The target is a lasso peptide biosynthesis PqqD family chaperone from Actinomycetes.

Target sequence, possibly a single domain: MSFSLAPHVSMTDMGQSLVLLNERSGGYWLLNATGAVVVRLLLQGVSVPEVVAQLGRSHPASVHRIPTDVEKLLVSLREARVVTP

Starting antibody Fv, numbered sequentially along each chain: VH: DVQLQESGPSLVKPSQTLSLTCSVTGDSISSDSASWIRKFPGNRLEYMGYVGLQYYKLYNPSLKSRISITRDTSKNQYYLDLNSVTTEDTATYYCANNDFDYWGQGTLVTVSA VL: DIVLTQSPATLSVTPGNSVSLSCRASQSIEKNLHWYQQKSHESPRLLIKAVSELASGIPSRFSGSGSGTDFTLSINSVETEDFGMYFCQQVYDNVYTFGGGTKLEIK

The predicted pose of the binder on its target:
């Protein structure tokens, strides 16, 4: 399934961070540098396993935690209805 | 004071499936993940695989056709299934949490006719 | 596949002396290397992450260095509780290969 922003959600690039804004409700979500990387890669069509692999290579001290952290981020973004699926 | 403990048969015949359980106490596994590692006779360690929350599993490619790692949050357990075992699968099997902060004590499984 | 070669296989040391253990990778793994300790009848314990970051609760007499293909674990002033097996692990690719280990034993 393709990863995409939900309807009425826009993305503003803030350098290393990323803001997701629901333009109808005015709700917003600030993603830190790591979260921004995850979302940008997924929007480019990179698979979750490949995102995990890339983050692990650049963050070796936390390599074993990264899969769980990425999964938790995706759950929270889905529950906030800012991304699909 | 999280604890992990491996359990299962200590002896398995060649060609059978090795099935192990990792029981976790002291915390819920609902937001956590686990790895399985084994230690062969002669002290060689092998990373077997990883099960995450929903979207991610990782299996060592050398095992990918034979291995399955699953979990049951209602029982607070992780599972390892290794199919079609041979005597080369004789090892001590460990489970560990995602930060490798907590390891089980290990369980020795011998594969012998 | 990435192969990690640890040397020496066995290292005998008198407590109080310092030692260095070697791990060499068959290809560059940048700084993607962990070290583990396993004492007799115990489970492995994560010692050092990413070449040089001590894991929680690890004494400062342990240190790590290296990058690329050559890595070293150093123990300054070995204590009797330090005897056991030491393993390196590459975390560069998803095989997460371990080295063959070095046994640290009392001289």
């Amino acid at each position: 399934m393709s990863f995409s922003l939900a309807p009425h959600v826009s993305m503003t690039d803030m350098g290393q961070s990323l803001v997701l804004l629901n333009e109808r409700s005015g709700g917003y979500w600030l993603l830190n540098a790591t979260g921004a990387v995850v979302v940008r890669l997924l929007l480019q069509g990179v698979s979750v396993p490949e995102v995990v692999a890339q983050l692990g290579r650049s963050h070796p001290a936390s390599v074993h935690r990264i899969p769980t952290d990425v999964e938790k981020l995706l759950v929270s973004l889905r529950e906030a209805r800012v991304v699909t699926p | 004071d999280v604890q992990l403990q491996e359990s299962g048969p200590s002896l398995v015949k060649p060609s059978q499936t090795l099935s192990l359980t990792c029981s976790v106490t002291g915390d819920s596994i609902s937001s956590d993940s686990a790895s399985w590692i084994r230690k062969f006779p002669g002290n060689r360690l092998e990373y077997m695989g990883y099960v995450g929350l929903q979207y991610y599993k990782l299996y060592n490619p050398s095992l990918k056709s034979r291995i399955s790692i699953t979990r049951d949050t209602s029982k607070n357990q992780y599972y390892l299934d290794l199919n079609s075992v041979t005597t080369e699968d004789t090892a001590t099997y460990y489970c560990a949490n995602n930060d490798f902060d907590y390891w089980g004590q290990g369980t020795l499984v011998t594969v012998s006719a | 596949d990435i192969v990690l070669t640890q040397s020496p296989a066995t290292l005998s040391v008198t407590p109080g002396n310092s030692v260095s253990l070697s791990c060499r990778a068959s290809q560059s793994i940048e700084k993607n290397l962990h070290w583990y300790q396993q004492k007799s009848h115990e489970s492995p314990r994560l010692l050092i992450k990413a070449v040089s970051e001590l894991a929680s609760g690890i004494p400062s007499r342990f240190s790590g260095s290296g990058s690329g293909t050559d890595f070293t674990l150093s123990i300054n002033s070995v204590e009797t509780e330090d005897f056991g097996m030491y393993f390196c692990q590459q975390v560069y690719d998803n095989v997460y290969t371990f080295g063959g280990g070095t046994k640290l034993e009392i001289k």

All structures and binding effects described here were computed, and none was measured.

## Step 1: heavy 52, light 96

The first variant had asparagine in place of heavy Gly52, which grazed target Glu71, and leucine in place of light Tyr96, which rested against target Val63 and His64. Predicted affinity was much lower, and the starting Fv remained the working design. No reliable pose emerged. Asparagine may have crowded CDR-H2, or leucine may have covered less surface than the ring.

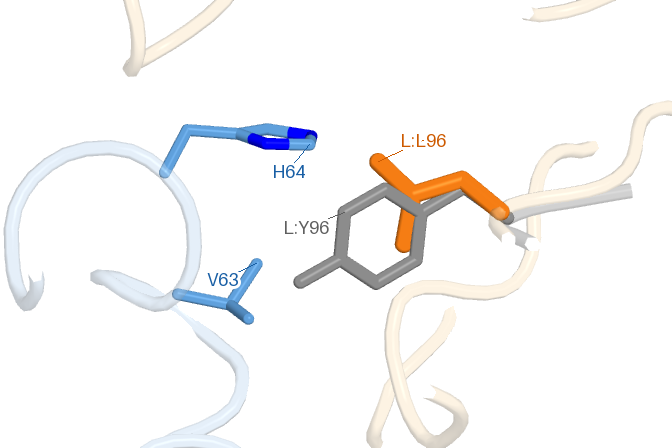
Leucine in place of light Tyr96, overlaid on the earlier pose near target Val63 and His64, with the old side chain gray, the new one orange and the target blue. Here and below, any dashes link polar atoms that lie close in one sampled model; a bond that most other predictions lack is treated as absent in the text.

## Step 2: heavy 33, 53 and 55, light 92

The heavy chain took glutamate in place of Ser33, isoleucine in place of Leu53 and valine in place of Tyr55. Serine had hydrogen-bonded to target Thr68, leucine had touched Thr68, Glu71 and Lys72, and tyrosine had met Glu71, Leu74 and Arg78. Glycine also went in place of light Tyr92, a neighbor of target Arg57.

Predicted affinity came out lower, and the set was dropped. The pose was uncertain, but removing two aromatic rings plausibly cost contact area.

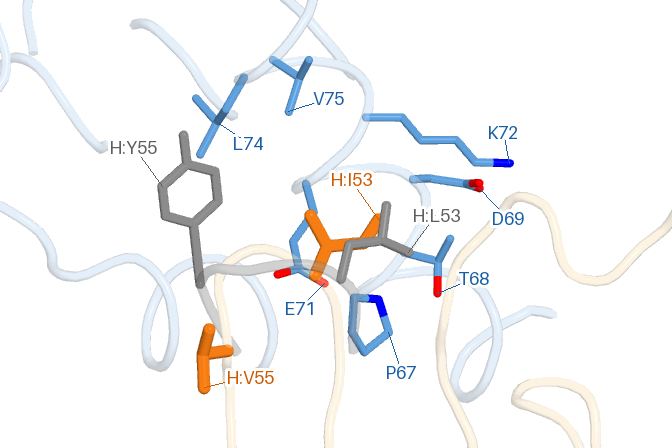
Isoleucine in place of heavy Leu53 and valine in place of heavy Tyr55, overlaid near target Thr68, Glu71, Lys72 and Leu74.

## Step 3: heavy 33, 56, 99 and 100

Aspartate went in place of heavy Ser33, the partner of target Thr68, and tryptophan in place of heavy Tyr56, which lay against target Pro49, Val52, Pro67 and Glu71. CDR-H3 received glycine in place of heavy Asp99, salt-bridged to target Arg65, and tyrosine in place of heavy Phe100, which touched target His64.

The variant was discarded with much lower predicted affinity. No dependable complex was modelled, though tryptophan may have been too large for the tyrosine's site.

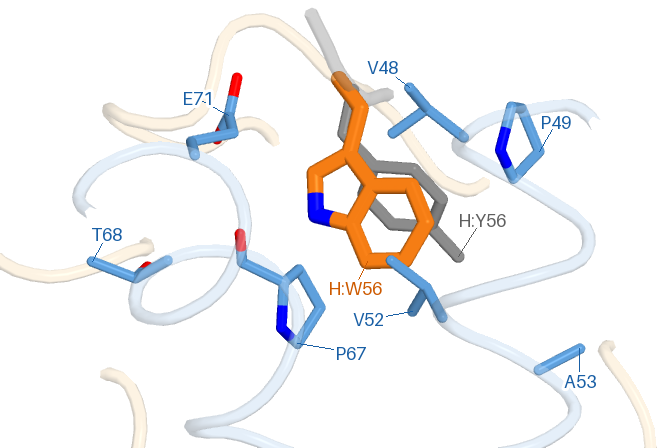
Tryptophan in place of heavy Tyr56, overlaid near target Pro49, Val52, Pro67 and Glu71.

## Step 4: heavy 53 and 55, light 49 and 53

Along the target helix bearing Glu71, histidine went in place of heavy Leu53 and tryptophan in place of heavy Tyr55. Arginine in place of light Lys49 and methionine in place of light Glu53 altered a firm and a faint contact, respectively, with target Ala61.

Lower predicted affinity ruled these out, and the pose was unresolved. Tryptophan lacks tyrosine's hydroxyl, so the hydrogen bond to target Arg78 may have suffered.

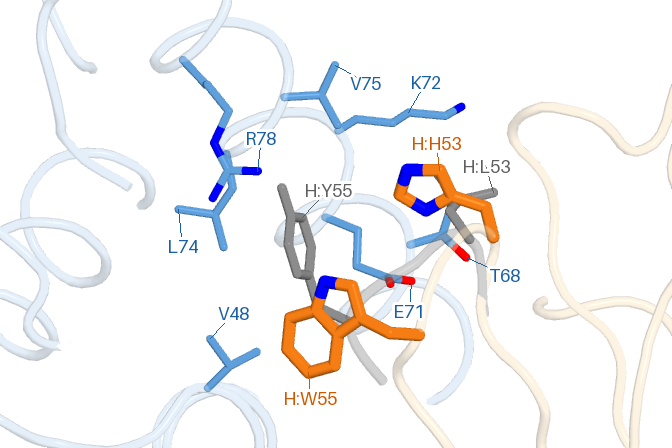
Tryptophan in place of heavy Tyr55 and histidine in place of heavy Leu53, overlaid near target Glu71, Leu74 and Arg78.

## Step 5: heavy 100, light 50

Valine went in place of heavy Phe100, beside target His64, and methionine in place of light Ala50, which sat against the target loop at Pro60 and Ala61. Predicted affinity was far lower, so neither stayed. With no trustworthy pose, I can only suggest that valine was too short or methionine too bulky.

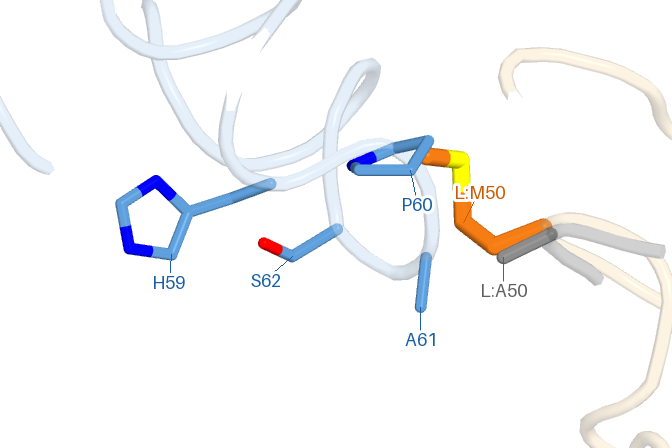
Methionine in place of light Ala50, overlaid near target Pro60 and Ala61.

## Step 6: heavy 32 and 33

CDR-H1 took asparagine in place of heavy Asp32, which had no stable target contact, and glycine in place of heavy Ser33, which hydrogen-bonded to target Thr68. Predicted affinity was much higher, and this became the working design.

Asparagine still made no stable contact, and glycine only brushed Thr68. Heavy Tyr50 lost its bond to that residue's backbone, but heavy Tyr56 reached target Val48, and light Asn32 bonded to the backbone of target Gly56. Removing a side chain or a negative charge may have let the Fv settle better.

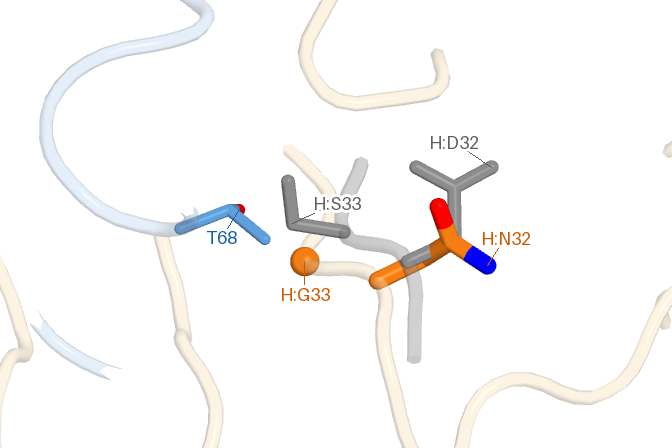
Glycine in place of heavy Ser33 and asparagine in place of heavy Asp32, with target Thr68.

## Step 7: heavy 53, light 32

Tyrosine went in place of heavy Leu53, which contacted target Glu71. Glutamine went in place of light Asn32, which touched target Pro60 and bonded to the backbone at Gly56 and Arg57. The pair gave much lower predicted affinity and was set aside. The pose was unreliable, and either larger side chain could have disrupted a close fit.

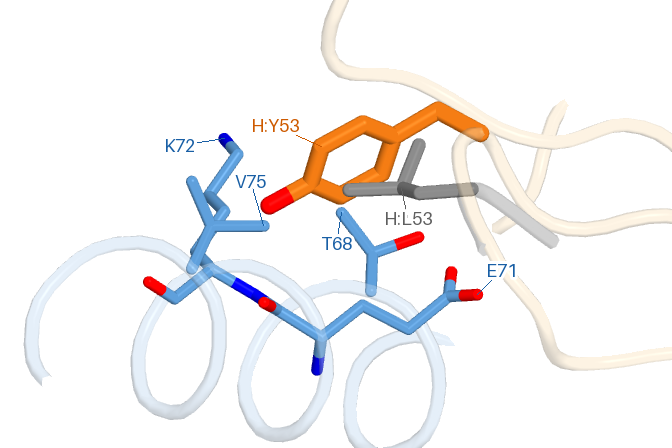
Tyrosine in place of heavy Leu53, near target Thr68, Glu71, Lys72 and Val75.

## Step 8: heavy 56, light 89

This step put tryptophan in place of heavy Tyr56, then surrounded by target Val48, Pro49, Val52, Pro67 and Glu71, and histidine in place of light Gln89, which skimmed target His64. Predicted affinity was far lower, leaving the working design unchanged. No convincing pose resulted. The same tryptophan had now accompanied two losses, suggesting limited room in this mostly nonpolar patch.

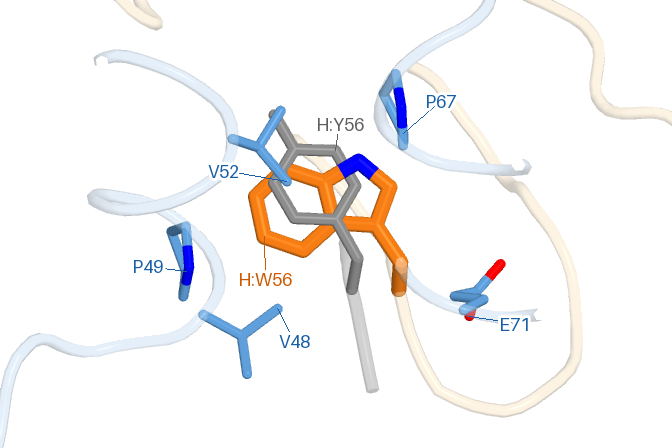
Tryptophan in place of heavy Tyr56, among target Val48, Pro49, Val52, Pro67 and Glu71.

## Step 9: heavy 53, light 94

Glutamine went in place of both heavy Leu53, against target Glu71, and light Asn94, marginally touching target Pro49 and Ala53. Predicted affinity was higher, and both were carried forward.

Heavy Gln53 kept the contact and backbone hydrogen bond with Glu71, while light Gln94 settled against Ala53. Hydrogen bonds from heavy Ser31 to target Lys72 and from light Asn32 to target Gly56 disappeared. A flexible, neutral amide may suit the charged surface around Glu71, and the extra length at light 94 may have improved packing.

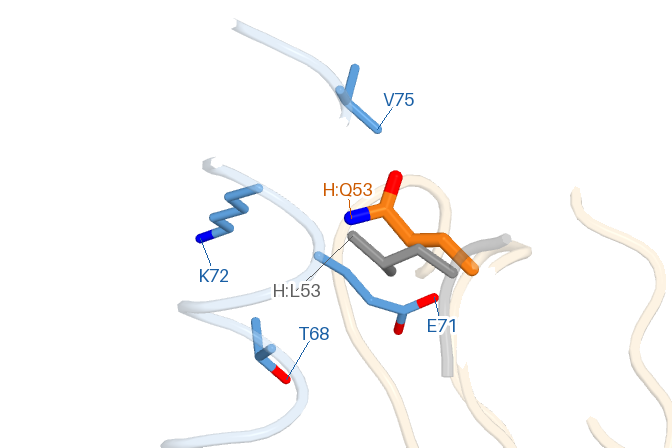
Glutamine in place of heavy Leu53, near target Thr68, Glu71, Lys72 and Val75.

## Step 10: heavy 98, light 96

Histidine went in place of heavy Asn98, by then hydrogen-bonded to target Thr68, and methionine in place of light Tyr96, over target Val63 and His64. With predicted affinity much lower, neither was kept. The binding mode was unclear. Histidine may have fitted poorly, and as in step 1, losing the tyrosine ring was a plausible cost.

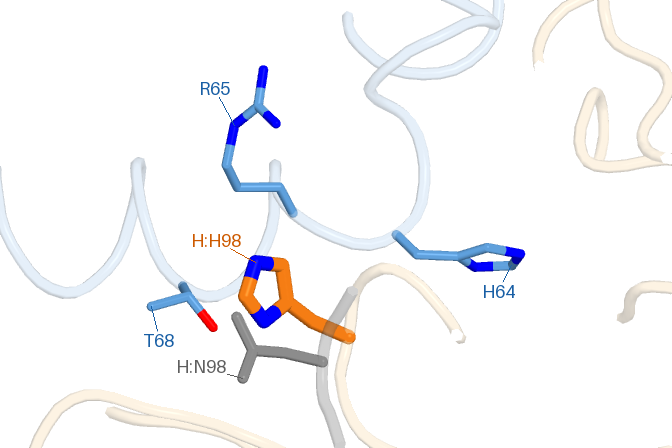
Histidine in place of heavy Asn98, overlaid near target His64, Arg65 and Thr68.

## Step 11: heavy 98, light 32

Aspartate went in place of heavy Asn98, the partner of target Thr68. Glycine went in place of light Asn32, which touched target Pro60 and bonded to the Arg57 backbone. Predicted affinity was lower, so the working design stood.

Aspartate kept the Thr68 bond and added packing there, while glycine lost the Arg57 bond and hardly reached Pro60. That lost bond could have mattered, as could the cost of partly burying a new charge.

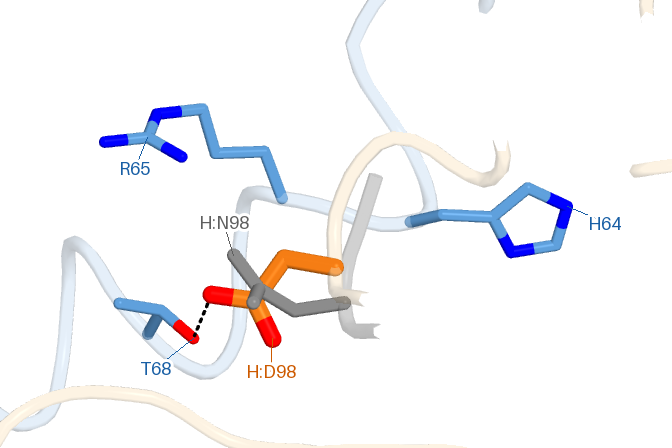
Aspartate in place of heavy Asn98, near target His64, Arg65 and Thr68.

## Step 12: heavy 54, 99 and 100, light 32

The heavy chain took lysine in place of Gln54, whose backbone bonded to target Glu71, glycine in place of Asp99, now only grazing target His64 and Arg65, and methionine in place of Phe100, against target His64. Glycine again went in place of light Asn32, next to target Arg57 and Pro60.

The combination had higher predicted affinity and became the working design. Heavy Lys54 preserved the backbone bond, heavy Gly99 remained peripheral, and heavy Met100 kept the His64 contact. Light Gly32 gave up the Arg57 bond, while light His34 gained contact with target Ala61.

The contacts did not clearly explain the gain, though lysine's charge might complement Glu71. Since light Gly32 appeared in both a gain and a loss, heavy Asp98 became the likelier culprit in step 11.

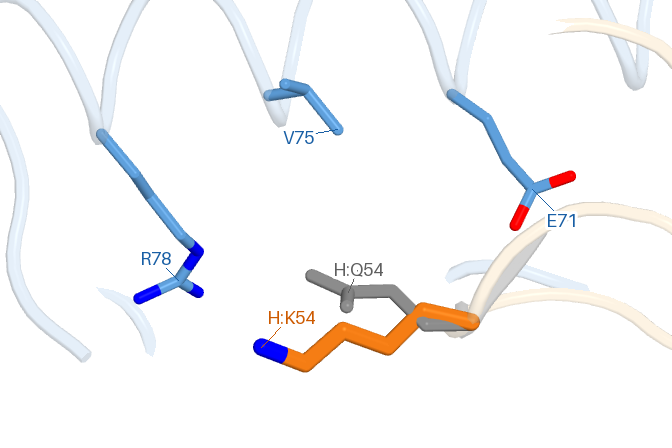
Lysine in place of heavy Gln54, near target Glu71, Val75 and Arg78.

## Step 13: heavy 31, 50 and 55, light 53

Leucine went in place of heavy Ser31, loosely beside target Thr68 and Lys72, and arginine in place of heavy Tyr50, which touched target Pro67 and bonded to Thr68. Leucine also went in place of heavy Tyr55, spanning target Val48, Glu71, Leu74 and Arg78, and alanine in place of light Glu53, faintly touching target Ala61.

Much lower predicted affinity ended this variant. Its pose was uncertain, but losing two tyrosines that both packed and hydrogen-bonded was the likeliest cause.

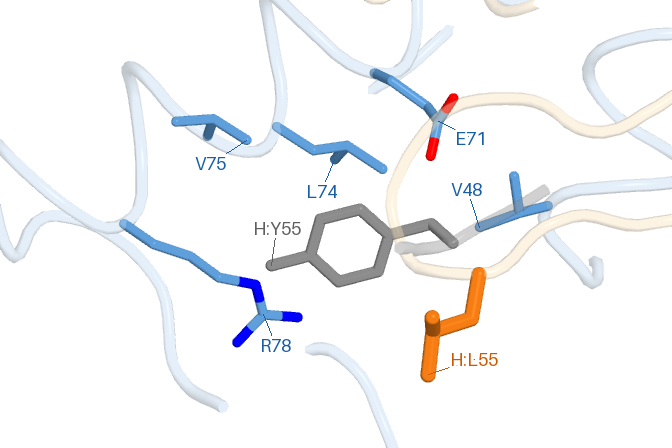
Leucine in place of heavy Tyr55, overlaid near target Val48, Glu71, Leu74 and Arg78.

## Step 14: heavy 33, 52 and 55, light 91

Asparagine went in place of heavy Gly33 and proline in place of heavy Gly52, glycines that brushed target Thr68 and Glu71 respectively. Glutamate went in place of heavy Tyr55, against target Glu71 and Leu74, and serine in place of light Val91, against target Val63.

Predicted affinity was far lower, and nothing carried over. No credible pose was found. Proline may have distorted CDR-H2, and the new glutamate could have repelled Glu71.

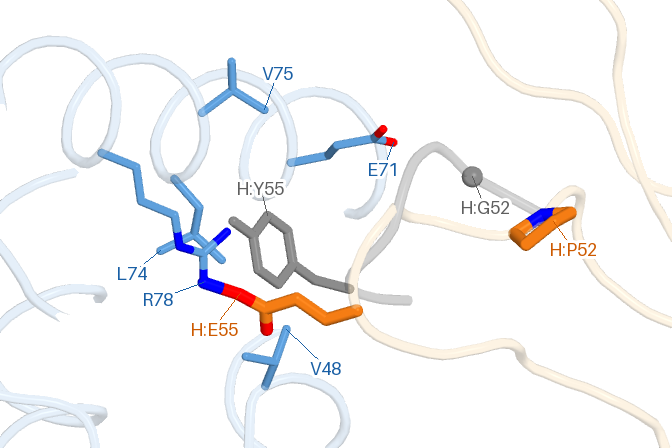
Glutamate in place of heavy Tyr55 and proline in place of heavy Gly52, near target Glu71, Leu74 and Arg78.

## Step 15: heavy 55, light 92

Glycine went in place of heavy Tyr55, with its contacts from target Val48 to Arg78, and serine in place of light Tyr92, which leaned on target Arg57. The pair was rejected for much lower predicted affinity.

The modelled Fv shifted, leaving glycine just within reach of target Glu23 and serine without a stable partner. Heavy Tyr50 lost its bond to target Thr68, and heavy Tyr56 left target Val48 and Pro67. One or both removed rings probably helped hold the orientation.

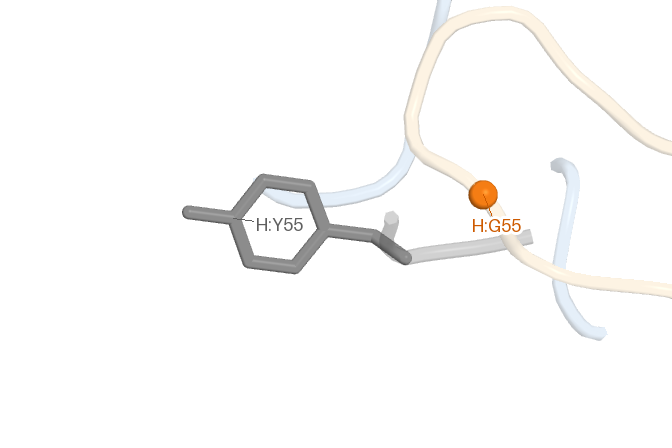
Glycine in place of heavy Tyr55, with the old binder laid onto the new pose and no target residue close enough to draw.

## Step 16: heavy 53 and 55

Arginine went in place of heavy Gln53 and asparagine in place of heavy Tyr55. Both old residues had touched target Glu71 and bonded to it through their backbones. Predicted affinity was much lower, and both were dropped. The pose was unresolved, but asparagine was probably too short and polar to replace the ring against target Val48 and Leu74.

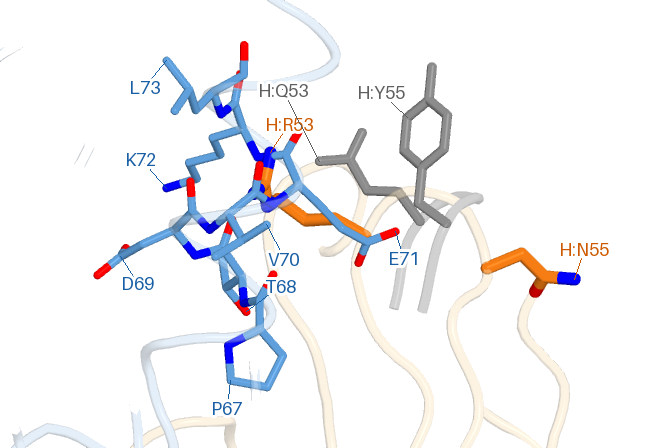
Asparagine in place of heavy Tyr55 and arginine in place of heavy Gln53, overlaid near target Thr68, Glu71 and Lys72.

## Step 17: heavy 56, light 49

Histidine went in place of heavy Tyr56, nestled among target Val48, Pro49, Val52, Pro67 and Glu71, and tryptophan in place of light Lys49, a framework residue touching target Ala61. Predicted affinity was far lower, and the working design stayed. No reliable complex emerged. Histidine may have underfilled the nonpolar patch, or tryptophan may have crowded the target loop.

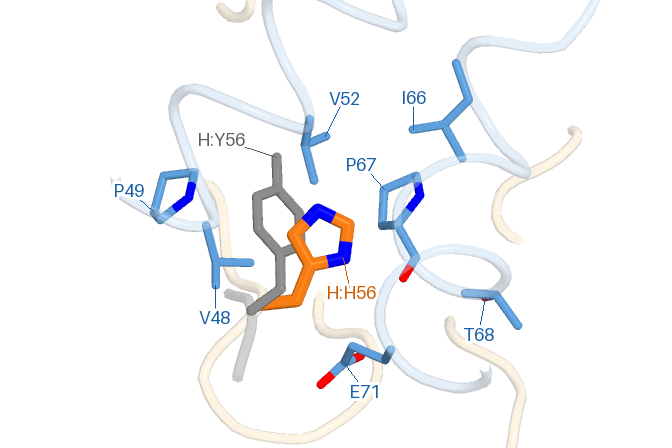
Histidine in place of heavy Tyr56, overlaid near target Val48, Pro49, Val52 and Pro67.

## The resulting design

The best design came from step 12, with much higher predicted affinity than the start and a confidently modelled interface. It carried heavy Asn32, Gly33, Gln53, Lys54, Gly99 and Met100, plus light Gly32 and Gln94.

Final sequence: VH: DVQLQESGPSLVKPSQTLSLTCSVTGDSISSNGASWIRKFPGNRLEYMGYVGQKYYKLYNPSLKSRISITRDTSKNQYYLDLNSVTTEDTATYYCANNGMDYWGQGTLVTVSA VL: DIVLTQSPATLSVTPGNSVSLSCRASQSIEKGLHWYQQKSHESPRLLIKAVSELASGIPSRFSGSGSGTDFTLSINSVETEDFGMYFCQQVYDQVYTFGGGTKLEIK

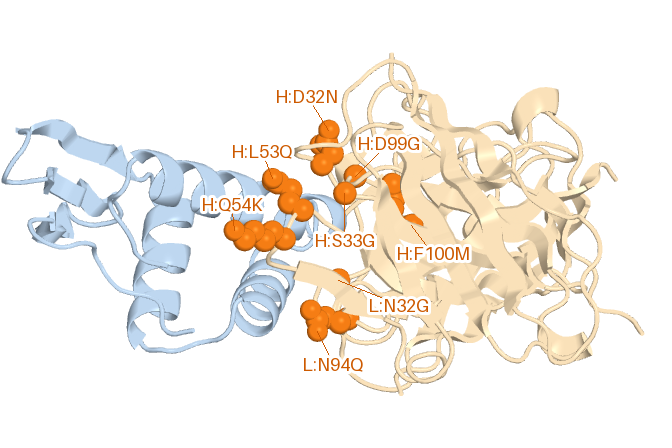
The final complex, with the target pale blue, the binder pale orange and side chains that differ from the start as orange spheres.

## What this target wants

The predictions favor a CDR-H2 whose backbone, at heavy 53 through 56, hydrogen-bonds to target Glu71, supported by three tyrosines. Heavy Tyr50 meets target Pro67 and Thr68, heavy Tyr55 covers target Val48 and Leu74 while bonding to Arg78, and heavy Tyr56 fills the patch around target Pro49, Val52 and Pro67.

They also favor glycine at heavy 33, and neutral amides at heavy 32, 53 and 98 and light 94. Target Val63 and His64 suit nonpolar cover from light Val91, light Tyr96 and heavy Met100, while light Tyr92 rests on target Arg57 and a small light Ala50 fits against target Pro60 and Ala61.

The predictions argue against replacing those tyrosines, even with other aromatics at heavy 55 or 56, against rings or arginine at heavy 53, and against enlarging heavy Gly33 or Gly52. Every substitution was tried alongside others, so these preferences remain inferences from combinations.